Mutating a minibinder against an archaeal DUF2190 protein

The target is a DUF2190 family protein from Candidatus Bathyarchaeota archaeon, possibly a single domain of it.

Target sequence: MTDLWPDAEVGEMISDGTALSFEAASTITKGDLVYLSADMTVSKCTSASQHSLGVALTTVETGEVCSVCTRGVVKVTAGDAIARGENVQTDADAQAVTLADGSVAYDQTEIPDRIARAVGVALQTFASGDTGLIHVSKA

Starting binder, 76 residues: SNEFSEKQQQLIRFILEVFAEYKDFAYDSYEIFNEEGSLEDFANFMRNMFGVKDFSEEQFAKLKQIFIDFVEELKQ

In silico complex, binder last:
Amino acid sequence: MTDLWPDAEVGEMISDGTALSFEAASTITKGDLVYLSADMTVSKCTSASQHSLGVALTTVETGEVCSVCTRGVVKVTAGDAIARGENVQTDADAQAVTLADGSVAYDQTEIPDRIARAVGVALQTFASGDTGLIHVSKA
Amino acid sequence: SNEFSEKQQQLIRFILEVFAEYKDFAYDSYEIFNEEGSLEDFANFMRNMFGVKDFSEEQFAKLKQIFIDFVEELKQ
């Protein structure tokens, strides 16, 4: 698979955007999707149901400060195939996958959960295991 | 007859209400799905987030323009 941005590392933010600092409550590898596990504290995502706030820009150990992209274009690893334009969420390995369960458009309880699980939009097509660009957008 | 069925119109209104409530999501989506953005990518986005199904390509094009116009109004 052709890497369209080969000079960027997984977890490198290649656009202007927002990076915020959080304490780490787990070991986190640059490029992991992370979620708020406590007040101003992030952990590596370990479940597809977690509401990721963005992508770790640094590799850190528990107790260190992790920089997290919450808005911007960042290189990630895909945990499964993703079509360009689809919303993405975390999988259990902190990799990006297609947002699950787009089948119910009218359910006011399901849509807020889908928005909360979505981390951003795929800017390219991914095969499983590919690295490439997503646009992270968390409110 | 209308461009959209009554059920489709209800879905469109719901989608716009979601964007009005989640404005940052709408603005970020607009950066990708503006006039210069791909219709096919927009269709993937709408199917994947809102379950928009049974829309023709022409209907997706009209929905995309509705979305663009709506977000431009929100930004003002």

Every structure and binding outcome here comes from prediction, not measurement.

The binder's first helix lies against target Tyr106, Gln108 and Ile111. Its second reaches target Arg71, Val121 and His135, and its third runs along target Arg84, Glu86 and Asn87 toward Arg114. Mutations are always in the binder, and each mutant is built on and compared with the best design so far.

Problem. Binder Asp28 forms a salt bridge with target Arg71 and rests on Ser137, while Asp24 and Glu36 have no steady contact. Is D24E/D28N/E36Y predicted to bind worse?

Solution. No, better, and all three mutations are kept. Asn28 hydrogen-bonds to Arg71 and the Ser137 backbone, though binder Phe33 loses contact with target Val121. Glu24 and Tyr36 make no steady contact here. The amide may suit this polar edge, but its contribution is not isolated.

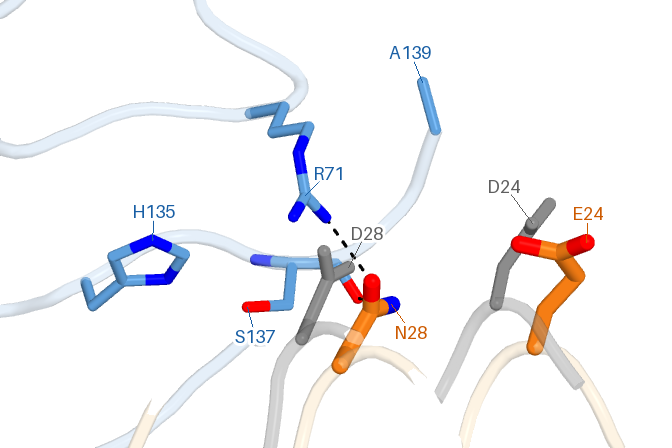
D28N and D24E near target Arg71, His135 and Ser137, with old side chains gray, new ones orange and target residues blue. Here and below, any dashes link polar atoms that lie close in one sampled model; the text follows the consensus of the predictions, so the two can differ.

Problem. Binder Glu31 now pairs with target Arg71, Ile32 touches Val121 and His135, and Phe50 touches Ile111. If only predicted improvements are worth making, does E31V/I32W/F50Y qualify?

Solution. No, predicted binding falls sharply, and the model cannot place the binder reliably. Crowding by tryptophan is one possible cause.

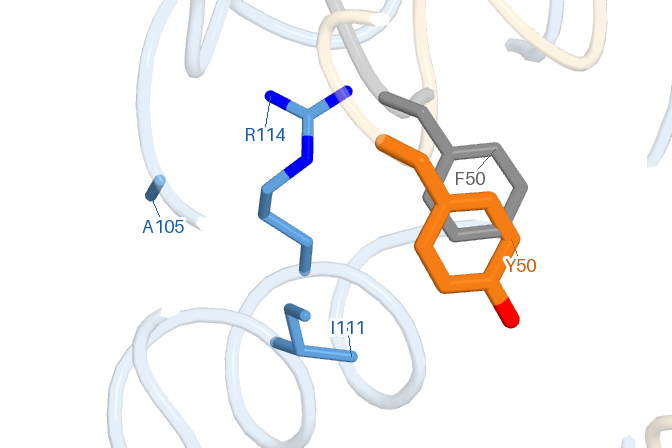
F50Y beside target Ile111 and Arg114.

Problem. Binder Phe14 lies against target Tyr106, Gln108 and Ile111, Phe25 against Ile115, and Glu31 pairs with Arg71. Is F14M/F25A/E31M a stronger or weaker predicted binder?

Solution. Much weaker, with no dependable pose. Removing both rings plausibly strips away hydrophobic packing.

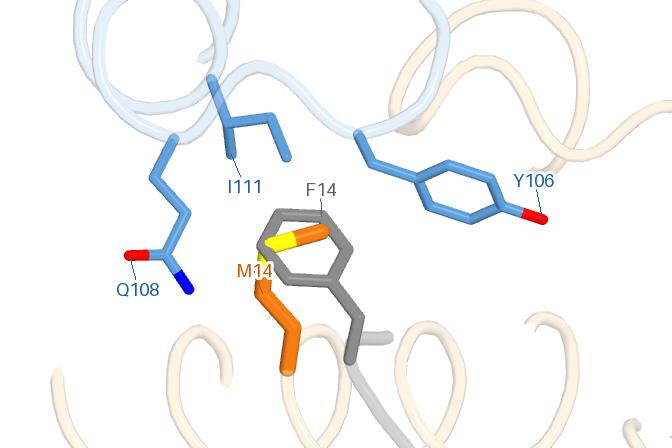
F14M beside target Tyr106, Gln108 and Ile111.

Problem. Phe60, in the binder's fourth helix, has no steady target contact. Does F60M improve or worsen predicted binding?

Solution. It improves it and is kept. Met60 also stays off the target, but binder Arg47 gains a salt bridge with target Glu86. The effect is presumably indirect, perhaps through helix packing.

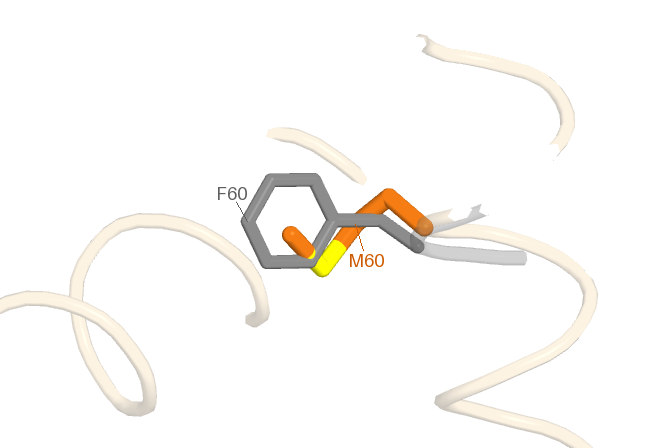
F60M, with no target residue close enough to draw.

Problem. Binder Phe25 rests on target Ile115, and Ser38 grazes Arg84. Is F25Y/S38G predicted to bind worse?

Solution. No, better, and both mutations carry forward. Tyr25 retains Ile115 and adds a hydrogen bond to target Asn87, while Gly38 has no steady contact. The hydroxyl is a plausible contributor, though glycine may also ease its loop.

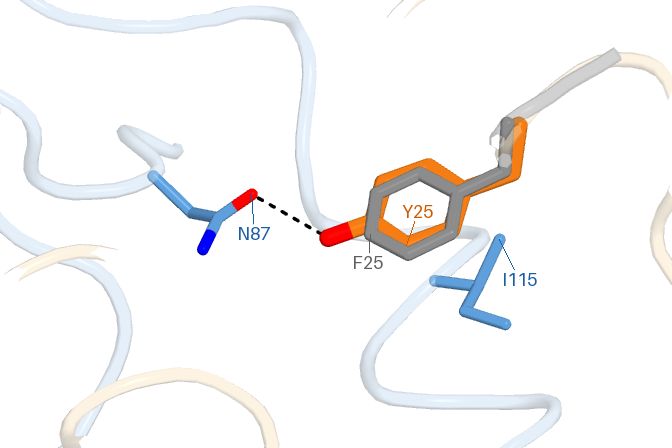
F25Y beside target Asn87 and Ile115.

Problem. Binder Tyr25 contacts target Asn87 and Ile115. Binder Asn48 lies against Glu86 and hydrogen-bonds to Asn87, Thr98, the Leu99 backbone and, through its own backbone, Arg114. Does Y25R/N48H qualify as a predicted improvement?

Solution. No, it fares far worse, and its placement is uncertain. Either mutation could disrupt the bonding around Asn87.

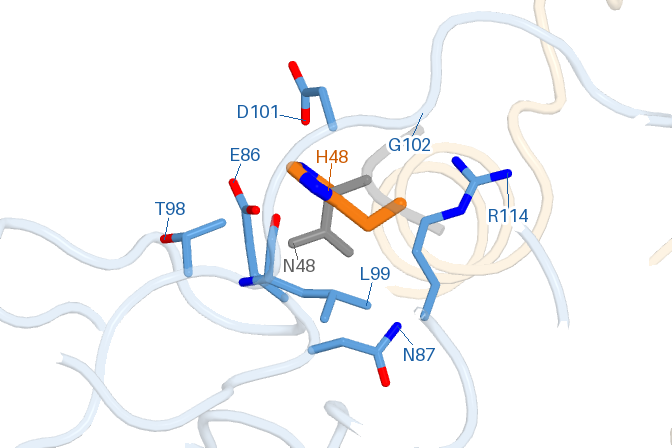
N48H among target Glu86, Asn87, Thr98, Leu99 and Arg114.

Problem. Binder Arg47 forms a salt bridge with target Glu86. Is R47M stronger or weaker in prediction?

Solution. Much weaker, and no trustworthy complex emerges. Methionine offers length without charge, so the positive charge probably matters beside this acidic residue.

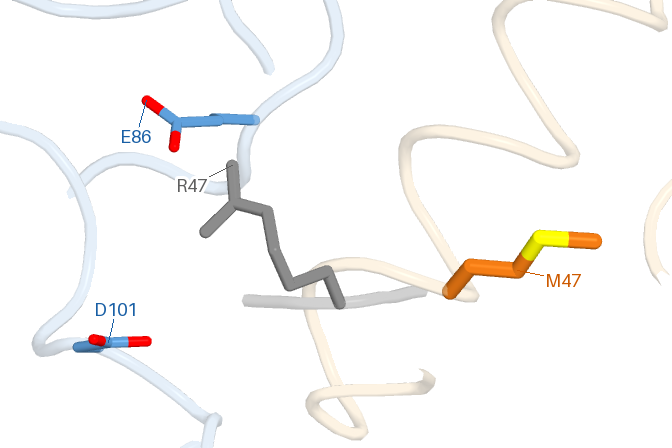
R47M laid onto the earlier design's pose, near target Glu86 and Asp101.

Problem. Binder Phe14 covers target Tyr106, Gln108 and Ile111, and Asn48 bonds to Asn87, Thr98 and Leu99. Does F14W/N48R improve or worsen predicted binding?

Solution. It worsens it greatly, leaving the pose unresolved. Both replacements are larger, and either might overfill its site.

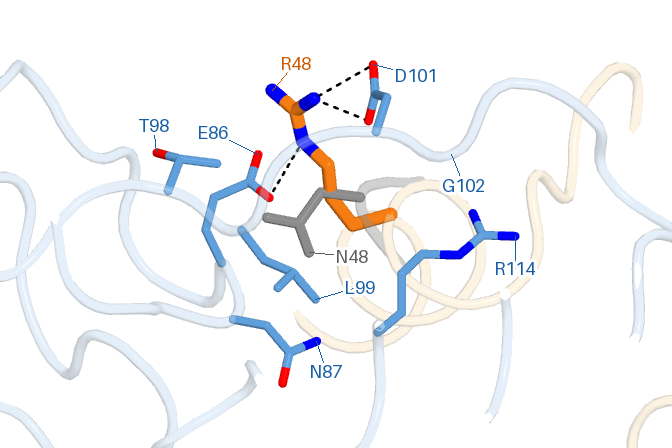
N48R among target Glu86, Asn87, Thr98 and Arg114.

Problem. Binder Tyr22 rests on target Pro112 and Ile115, and Asn48 holds its hydrogen-bond network. Is Y22E/N48Q predicted to bind worse?

Solution. Yes, far worse, with no reliable placement. Glutamate brings charge to a nonpolar patch, and glutamine's extra carbon may misplace the amide. Either could be responsible.

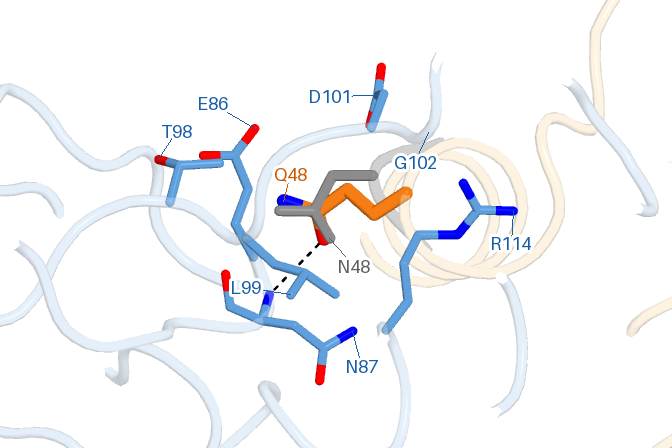
N48Q among target Asn87, Thr98 and Leu99.

Problem. Binder Glu31 pairs with target Arg71. Does E31S qualify as a predicted improvement?

Solution. No, predicted binding is about flat, so Glu31 stays. Ser31 only brushes Arg71, and binder Asn48 loses its bond to the target's Leu99 backbone. The salt bridge seems dispensable, so its loss alone is unlikely to explain the earlier mutants containing E31V or E31M.

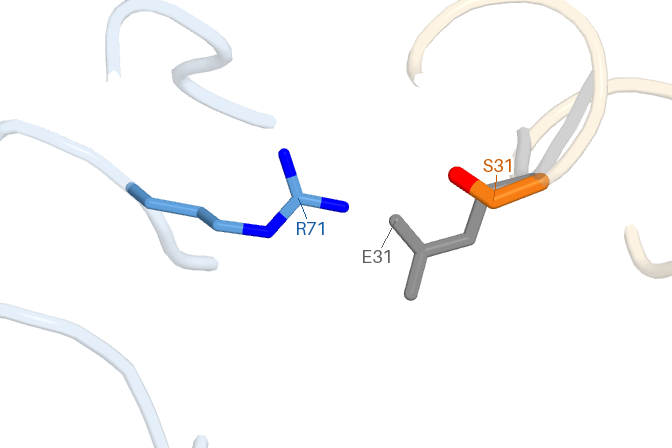
E31S beside target Arg71.

Problem. Binder Asn44 hydrogen-bonds to the target's Arg84 backbone. Binder Phe45 lies on Val121 and Asn87, and its backbone bonds to the latter. Is N44L/F45K a stronger or weaker predicted binder?

Solution. Much weaker, and the model finds no convincing pose. Leucine cannot supply the side-chain hydrogen bond, and lysine would put charge against Val121; both may hurt.

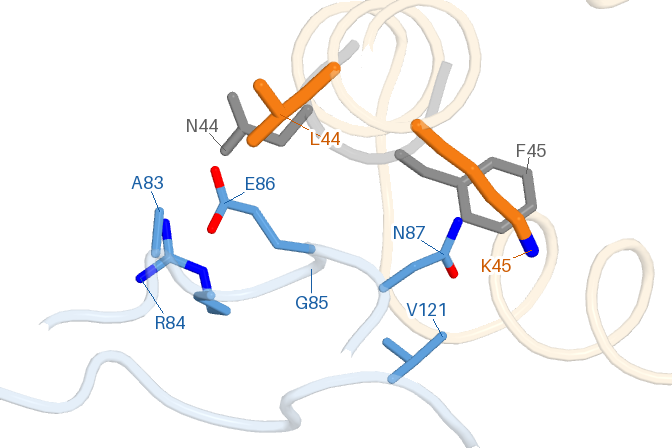
N44L and F45K near target Arg84, Asn87 and Val121.

Problem. Binder Tyr25 touches target Ile115 and hydrogen-bonds to Asn87. Does Y25L improve or worsen predicted binding?

Solution. It worsens it. Leu25 keeps Ile115 but loses Asn87, which suggests that a ring with a hydroxyl serves this mixed site better than hydrophobic contact alone.

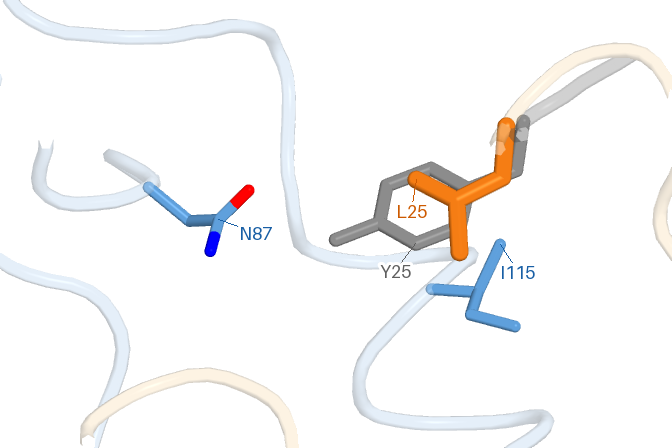
Y25L beside target Asn87 and Ile115.

Problem. Binder Phe33 sits against target Gly85 and Val121. Is F33Y predicted to bind worse?

Solution. Yes. Tyr33 trades that packing for a hydrogen bond to the Gly85 backbone. Binder Phe45 loses Val121 and its backbone bond to Asn87, and binder Asn28 loses its bond to Ser137. Accommodating the hydroxyl probably shifts the neighbors.

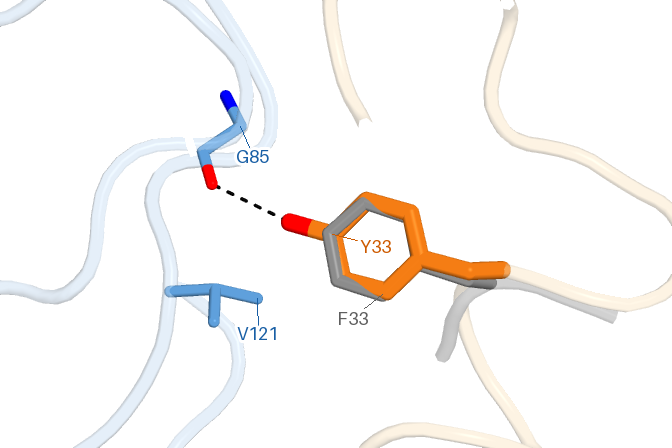
F33Y beside target Gly85 and Val121.

Problem. Binder Asp41 lies against target Arg84 in a salt bridge. Does D41W qualify as a predicted improvement?

Solution. No, predicted binding drops steeply, with no credible pose. Lost charge pairing, added bulk or both may explain it.

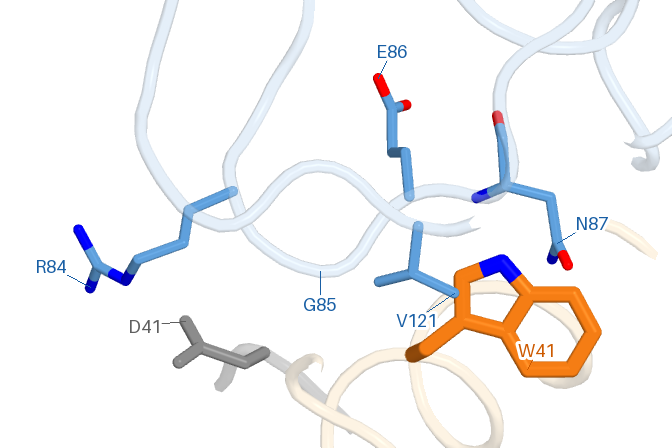
D41W laid onto the earlier design's pose, near target Arg84, Gly85 and Glu86.

Problem. Binder Asp41 pairs with target Arg84, Asn48 bonds around Asn87, and Met49 nestles among Asn87, Leu99, Arg114 and Ile115. Is D41A/N48R/M49F stronger or weaker in prediction?

Solution. Much weaker, and its position is undetermined. It removes a salt bridge and enlarges two closely surrounded residues, so no single cause stands out.

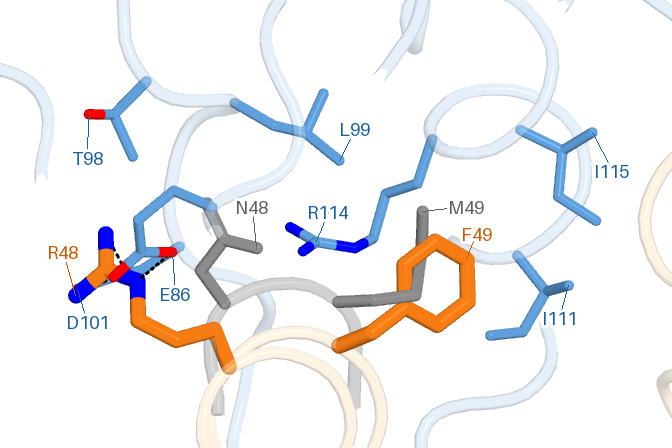
N48R and M49F near target Leu99, Arg114 and Ile115.

Problem. Binder Asn28 hydrogen-bonds to target Arg71 and Ser137, and Asn48 to Asn87, Thr98 and Leu99. Does N28L/N48R improve or worsen predicted binding?

Solution. It worsens it severely, without a reliable complex. Leucine forfeits the amide's bonds. Every mutant replacing Asn48 has fared badly, which implicates that position, although it never changes alone.

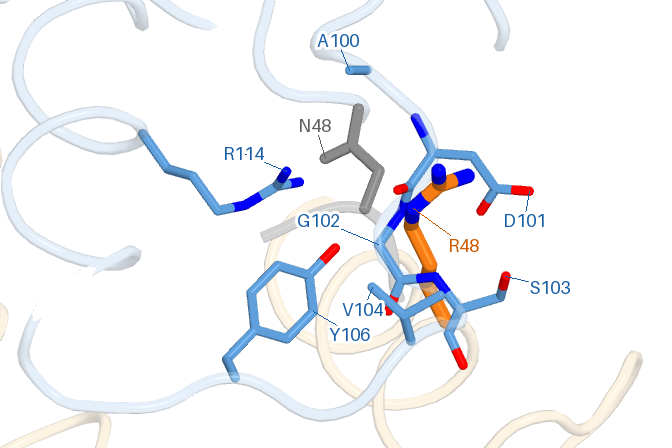
N48R laid onto the earlier design's pose, near target Asp101, Gly102 and Arg114.

Problem. Binder Val18 touches target Ile111, Phe33 touches Gly85 and Val121, and Phe45 touches Asn87 and Val121. Is V18I/F33Y/F45N predicted to bind worse?

Solution. Yes, far worse. Ile18 retains Ile111, Tyr33 and Asn45 bond to the Gly85 backbone, and Asn45 also bonds to Asn87. Binder Glu40 gains a salt bridge with target Arg84, while binder Phe14 leaves Tyr106. The new polar contacts apparently cannot make up for lost packing, notably on Val121.

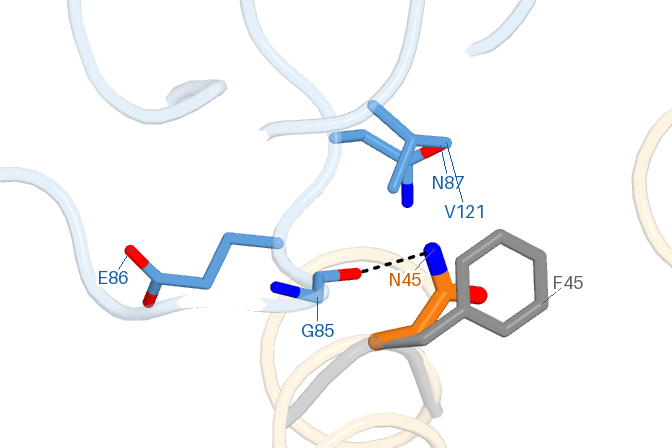
F45N near target Gly85, Asn87 and Val121.

Problem. Binder Asn44 hydrogen-bonds to the target's Arg84 backbone. Does N44F qualify as a predicted improvement?

Solution. No, it is far worse. Phe44 leans on target Ala83 and Glu86 instead. Binder Asn48 gains packing on Leu99 but loses Glu86 and its Thr98 bond, and binder Asn28 loses its bond to Arg71. The ring seems to unsettle the polar network it enters.

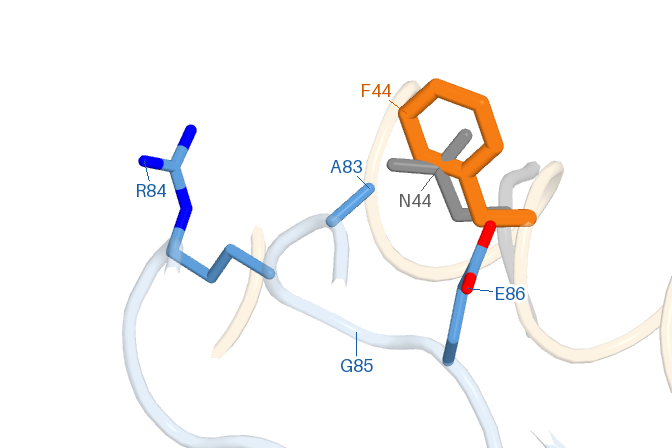
N44F beside target Ala83, Arg84 and Glu86.

The best design overall is D24E/F25Y/D28N/E36Y/S38G/F60M. It is predicted to bind far better than the start, with a confidently modelled interface in which binder Tyr36 also touches target Leu123.

Final sequence: SNEFSEKQQQLIRFILEVFAEYKEYAYNSYEIFNEYGGLEDFANFMRNMFGVKDFSEEQMAKLKQIFIDFVEELKQ

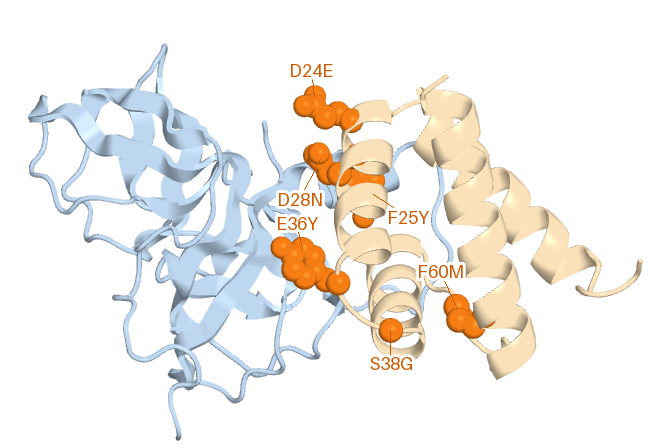
The final complex, with the target pale blue, the binder pale orange and side chains that differ from the start as orange spheres.

The predictions favor a binder that covers the target's nonpolar patches and matches the polar stretch from Arg84 to Asn87. Binder Phe33 and Phe45 cover Val121, and Tyr25 spans Ile115 and Asn87. Binder Phe14, Val18, Tyr22, Ile32, Met49 and Phe50 supply further packing, though none is tested alone. Away from the interface, methionine is favored over phenylalanine at 60.

For polar contacts, the predictions favor binder Asp41 opposite target Arg84, Arg47 opposite Glu86, and a small amide at 44, probably also at 28 and 48. The charge at 31 appears optional. They disfavor bulky rings at 41 and 44, losing the charge at 47, and trading the packing on Val121 for new hydrogen bonds.